How can one protein surface cover greasy side chains while satisfying the charged ones beside them? That is the problem posed by this site on the fimbrial protein HifB of Haemophilus influenzae, whose strands mix hydrophobic and acidic residues. The binder is a nanobody with three variable loops, CDR1 to CDR3. Nothing here is measured in a lab: the structures are modelled, and each effect is judged by computation.

Target: MLDIPPKPDAAFLAKHGSFMQIAIRSRLKLFYRPAKLSLDPFDAMKKVVFKATPKGVLVDNQTPYYMNYIGLLHQNKPAKNVKMVAPFSQAVFEAKGVRSGDKLKWVLVNDYGADQEGDAIAQ

Starting nanobody: QVQLVESGGGLVQPGGSLRLSCAASRSLSSFSRVGWYRQAPGKERESVASHRASFILEYADSVKGRFTISRDNAKNTVYLQMNSLKPEDTAVYYCTTRDKSTGAYSWGQGTQVTVSS

Here is the predicted structure of the unmutated complex.
């Protein structure tokens, strides 16, 4: 799938912040999540657990948000099979030699469409 | 606002090489993404190469092994090294960035690359 950002005109660039807020509201309007809307998406990213396994990293998303991961780095080597993890779901990202306590770096695409990077410790 | 100025385009024979440069008016560390897109006449615009966050490099299948994206943070410059050029690579090449804090995209004016025998 080609990931091509829109080529904005001058008027769009001047209104960029307002456009971002409108897109977020449109997405939230499509989902039924009454009690789960109290959890901030940015705080939810920090609640995802990364567990060391023989096959790599088990990414355990026990939040009501999709976690659209596009990269995971262990010892400067990228994991394979990195993918979006649905709400209340798990996925294994393939990596060799991951041990409990190892440092990980991840990148996901947030609800604003921006690449967001963070850190984690493999459990 | 970010200003992006592409350079290094031109006419080259098939099999040749070019290096495109994109000088940014701000530190490259302020962007969550820097990349190169291209558009040939009558075709849809396509991603060529991108450097996302601190460690994710992406290339279109058509350029893998031939093109390399890189950057020089001291010069606030993004590069696209294009080797083994083919007529199919003929297009206007655009530098793009995405601001970390606002998510705003910026585009350069484009630089023409023409590969003809």

Numbering runs sequentially along each chain, without an antibody numbering scheme. Every mutation is in the binder and is compared with the baseline, the best design so far.

## Trial 1: R52→T

What happens if R52 in CDR2 becomes a short, neutral threonine?

Prediction: This is expected to hurt severely. The arginine lies against target I70 and forms a salt bridge with target D115. Threonine has neither its reach nor its charge, which may explain why the variant cannot be placed reliably.

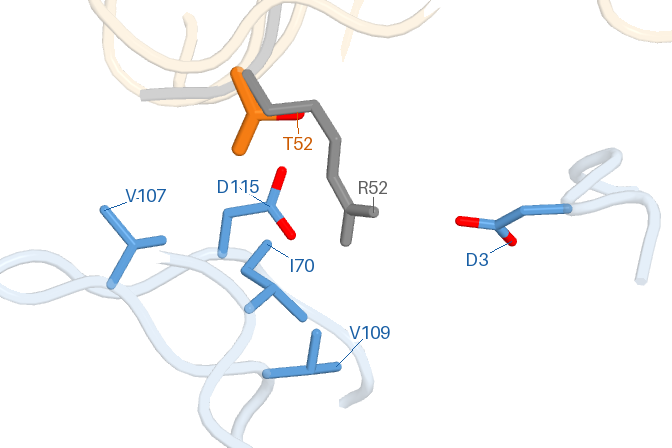
R52→T, laid onto the earlier pose, near target I70, V107 and D115, with the old side chain gray, the new one orange and target residues blue. Throughout, dashed lines are the polar contacts of just the one model drawn; the text counts only contacts that most of the models share.

## Trial 2: Y105→M

How does the design fare with flexible methionine replacing Y105 in CDR3?

Prediction: The mutation is expected to help, and it joins the baseline. The tyrosine rests on target P5, whereas methionine finds no lasting partner. The binder repositions, and its R33, Y37 and R98 lose contacts with target D3, P5 and G113, respectively. These losses do not explain the gain.

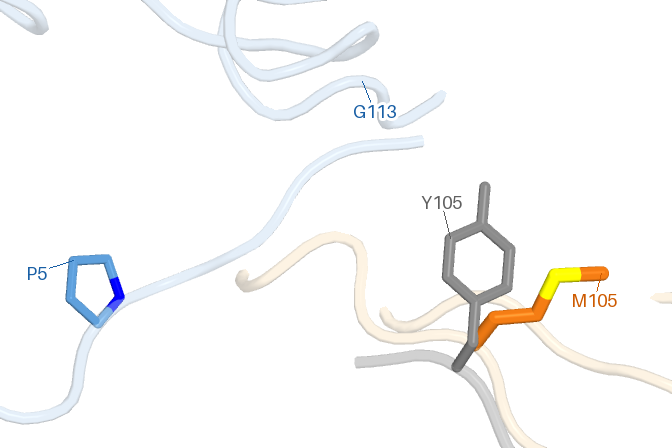
Y105→M, with target P5 and G113.

## Trial 3: R33→K

Can lysine stand in for R33 in CDR1?

Prediction: The swap is expected to hurt. The salt bridge to target D115 disappears, binder R52 no longer lies snugly against that residue, and binder F55 loses target E117. Charge alone seems insufficient: arginine's longer side chain and broad hydrogen-bonding tip probably suit the aspartate better.

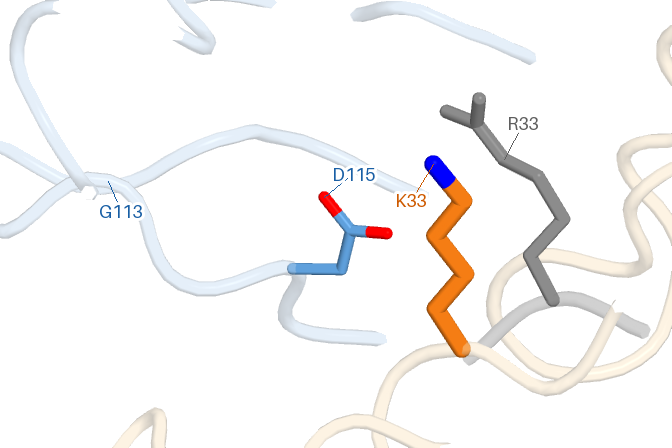
R33→K, with target G113 and D115.

## Trial 4: A53→F

What does phenylalanine do in place of A53 in CDR2?

Prediction: It is expected to hurt badly. Alanine's methyl group sits against target V107 and E117, and with the ring there, no dependable binding arrangement emerges. The space is probably too tight.

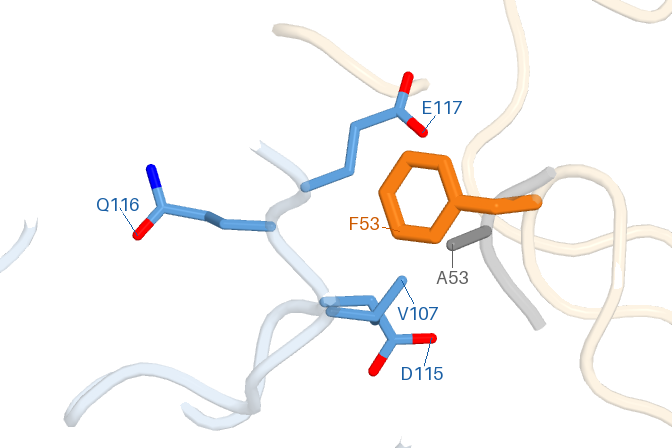
A53→F, with target V107, D115, Q116 and E117.

## Trial 5: D99→V and G103→V

What comes of placing valine at both D99 and G103 in CDR3?

Prediction: The pair is expected to make little difference, so the baseline stands. Position 99 has no consistent target partner either way, and V103 only grazes target Y112. The added hydrophobic surface seems to find little to cover.

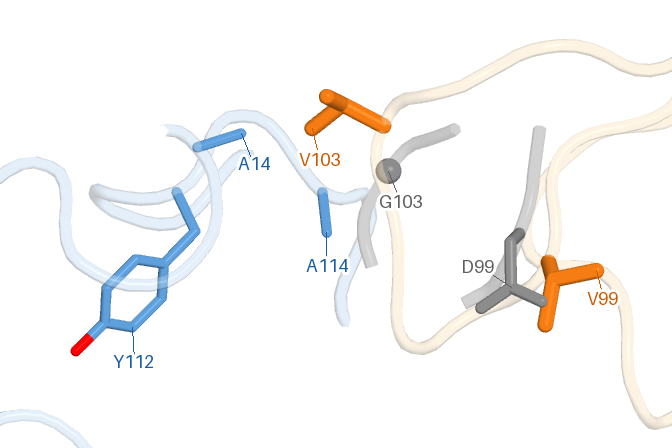
D99→V and G103→V, with target A14, Y112 and A114.

## Trial 6: S32→T

Does an extra methyl group on S32 in CDR1 matter?

Prediction: The effect is expected to be neutral, and serine stays. Serine sits against target D115, while threonine only brushes it. The binder also moves and its F55 loses target E117, apparently at little cost.

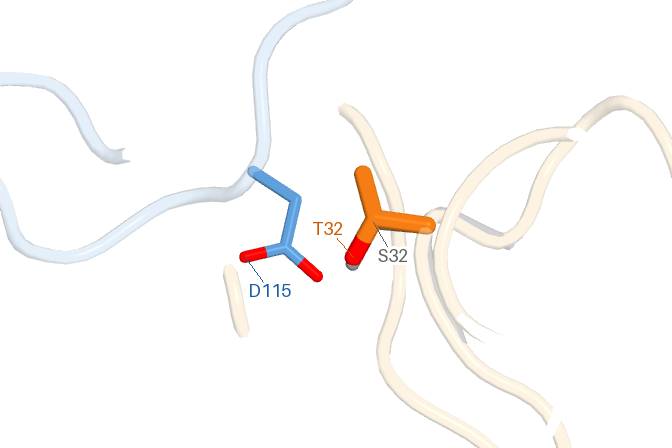
S32→T beside target D115, with the old binder laid onto the new pose.

## Trial 7: F55→W

What if F55 in CDR2 grows into tryptophan?

Prediction: This is expected to help, and W55 is carried forward. Both rings lie across target G71, L72, L73, K105, W106 and V107, though tryptophan gives up the contact with target E117. Its broader face plausibly covers this largely nonpolar patch more fully.

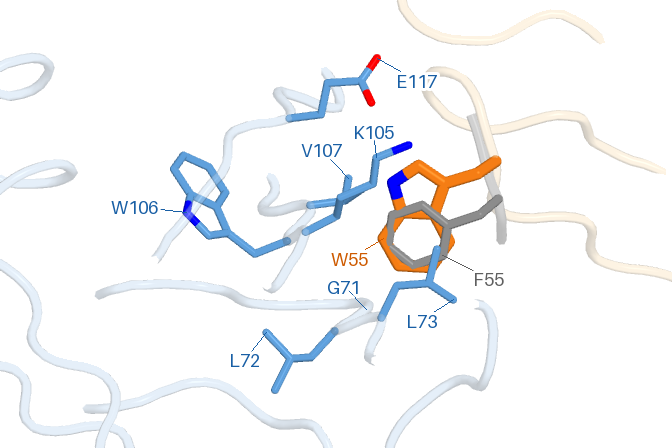
F55→W, with target G71, L72, L73, K105, W106, V107 and E117.

## Trial 8: T102→Y and G103→A

How does CDR3 respond to tyrosine at 102 together with alanine at 103?

Prediction: Together they are expected to help, and both enter the baseline. Position 102 only skims target Y112, before and after. Position 103 trades a faint touch on that tyrosine for close contact with target G113 and A114. A methyl group may suit those small residues, but neither mutation is tried alone, so the credit belongs to the pair.

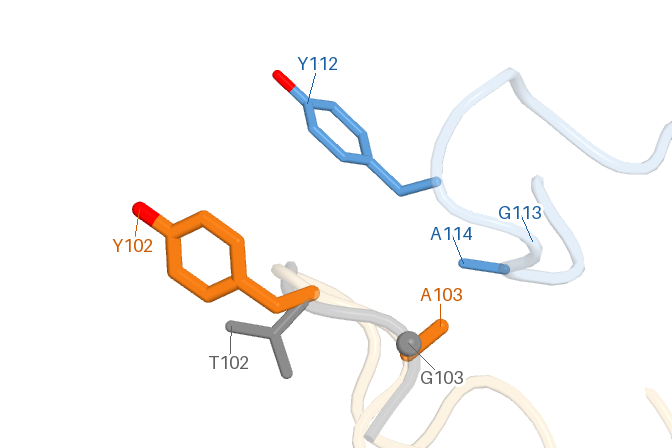
T102→Y and G103→A, with target Y112, G113 and A114.

## Trial 9: K100→T

What follows when K100 in CDR3 becomes threonine?

Prediction: The change is expected to hurt greatly. Either residue makes only glancing contact with target A114, but the binder shifts and its A103 loses hold of that alanine. Lysine may act indirectly, by supporting the loop's shape.

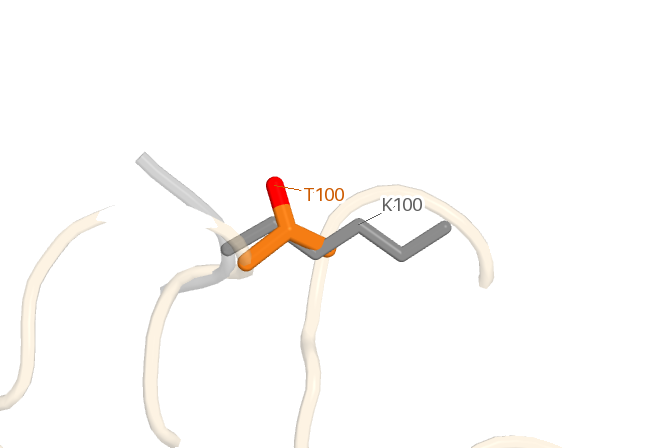
K100→T, with the old binder laid onto the new pose and no target residue near enough to draw.

## Trial 10: R52→M and S54→G

How does CDR2 fare with methionine at 52 and glycine at 54?

Prediction: The combination is expected to hurt severely. Methionine cannot form arginine's salt bridge with target D115 and hardly reaches target I70. Glycine loses serine's hydrogen bonds to target E117. The binder resettles, its A53 leaves target V107, and new contacts, including one from binder R98 to target G113, do not compensate. The lost charge fits trial 1, although the two mutations cannot be separated here.

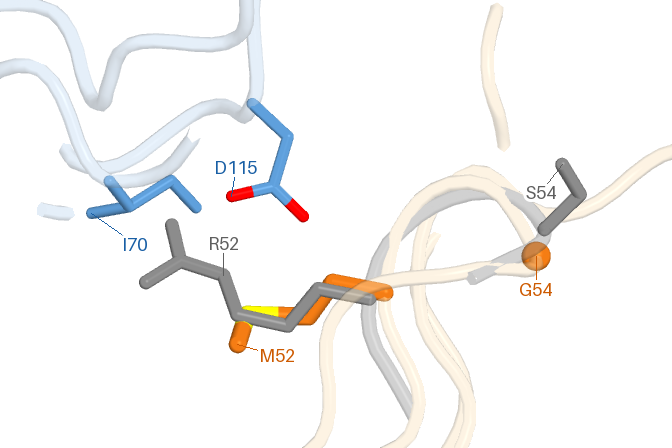
R52→M and S54→G, with target I70 and D115 and the old binder laid onto the new pose.

## Trial 11: I56→L and K100→T

What results from leucine at 56 in CDR2 combined with threonine at 100?

Prediction: These are expected to hurt. Leucine keeps isoleucine's contacts with target I70 and V107, but binder A103 again parts from target A114. That echoes K100→T alone, without revealing what the leucine contributes.

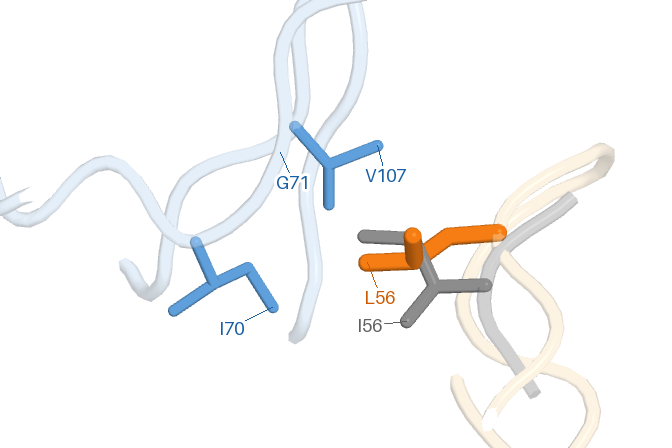
I56→L, with target I70, G71 and V107.

## Trial 12: S29→V and K100→T

And if K100→T is paired with valine at S29 in CDR1?

Prediction: This pairing is expected to hurt. Position 29 has no regular target contact in either form. Binder A103 loses target G113 and A114, and binder S32 loses the hydrogen bond it makes in the baseline to the backbone of target D115. The damage appears to be indirect.

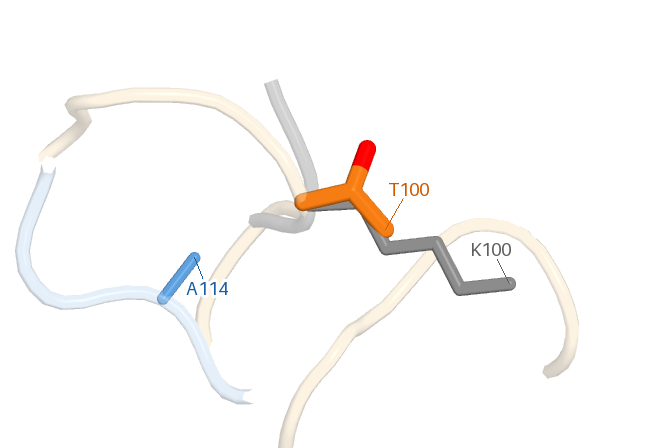
K100→T, with target A114.

## Trial 13: K100→I

What about hydrophobic isoleucine at position 100?

Prediction: Isoleucine is expected to hurt. Like lysine, it just grazes target A114, yet binder A103 loses that residue. Threonine and isoleucine both branch next to the backbone and lack a charge, so either lysine's flexibility or its charge could be what matters.

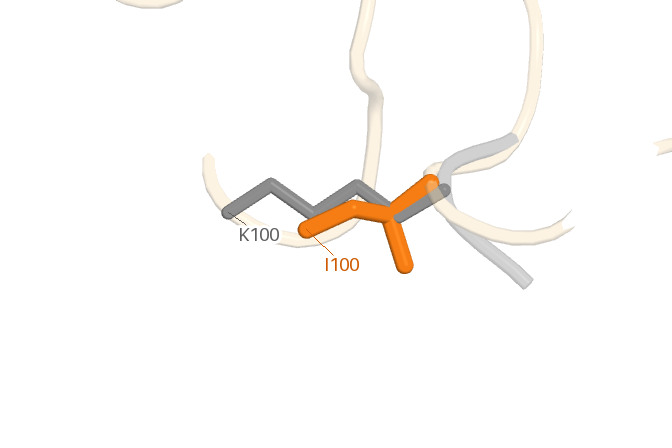
K100→I, with the old binder laid onto the new pose and no target residue near enough to draw.

## Trial 14: S32→T and K100→T

How do threonines at both 32 and 100 perform?

Prediction: The two are expected to hurt. T32 stays against target D115 but lacks serine's hydrogen bond to its backbone and the contact with target A114. Binder A103 also comes away from target G113 and A114. S32→T is neutral on an earlier baseline, so K100→T is the likelier cause.

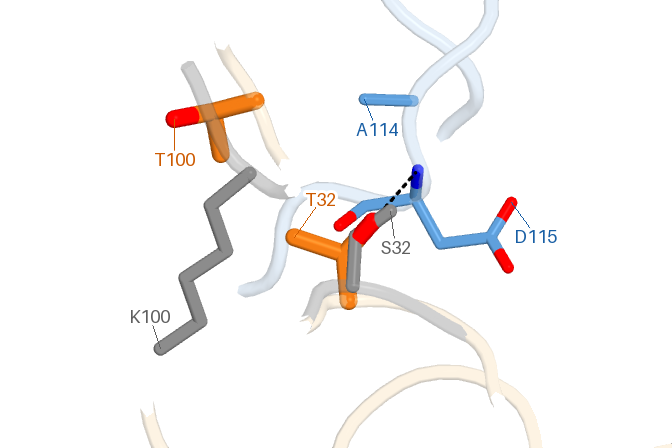
S32→T and K100→T, with target A114 and D115 and the old binder laid onto the new pose.

## Trial 15: E58→T and K100→T

What happens when threonine replaces both E58 in CDR2 and K100?

Prediction: This is expected to hurt a great deal. Neither residue at 58 engages the target consistently. The binder moves, and its A103 loses target G113 and A114. K100→T alone does comparable harm, so E58→T need not be responsible.

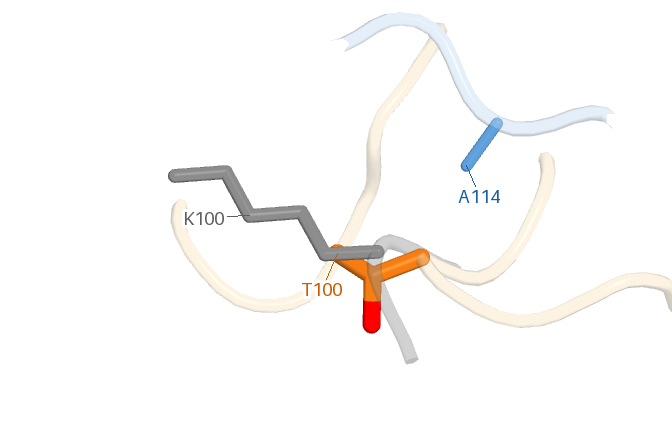
K100→T, with target A114.

## Trial 16: I56→L

What does leucine at 56 do by itself?

Prediction: It is expected to hurt. Both isomers meet target I70 and V107, so the contacts do not explain the decline. The binder does shift, suggesting that the position of the branch affects the fit.

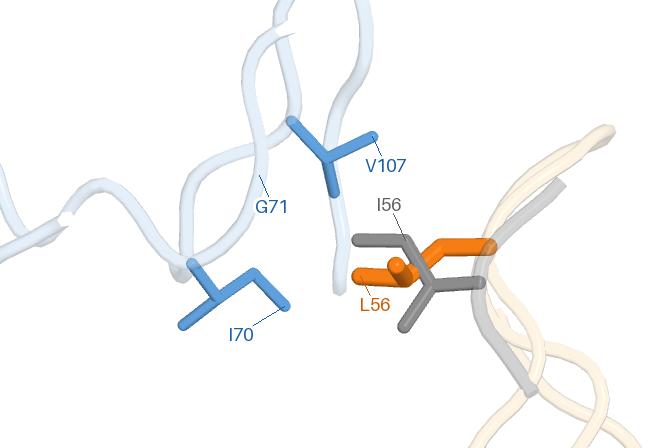
I56→L, with target I70, G71 and V107.

## What the target asks of a binder

The best design is the baseline from trial 8, carrying Y105→M, F55→W, T102→Y and G103→A. Its interface is confidently modelled and predicted to be far better than the starting one.

Final nanobody: QVQLVESGGGLVQPGGSLRLSCAASRSLSSFSRVGWYRQAPGKERESVASHRASWILEYADSVKGRFTISRDNAKNTVYLQMNSLKPEDTAVYYCTTRDKSYAAMSWGQGTQVTVSS

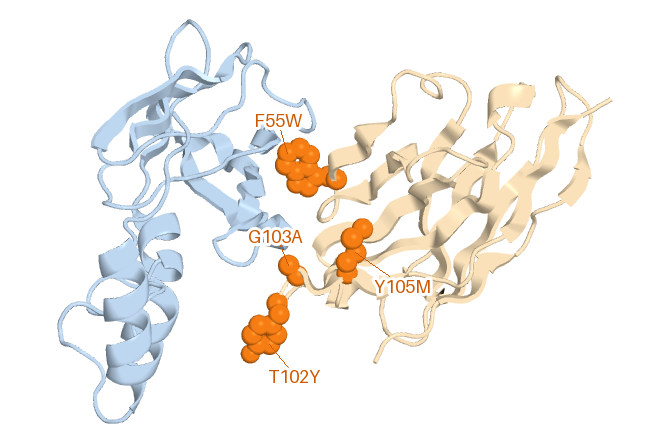
The final complex, with the target pale blue, the binder pale orange and side chains that differ from the start as orange spheres.

The predictions favor arginines at binder positions 33 and 52, both paired with target D115. Small polar residues accompany them: binder S32 hydrogen-bonds to that aspartate's backbone, and binder S54 to target E117. For the nonpolar patch, they favor a broad aromatic ring at 55, isoleucine at 56 against target I70 and V107, and a small residue at 53.

In CDR3, the favored combination is Y102 with A103, the alanine resting on target G113 and A114, along with K100 and M105, which make little direct contact. The predictions argue against replacing either arginine, crowding position 53, putting leucine at 56, or exchanging K100 for a branched, uncharged residue.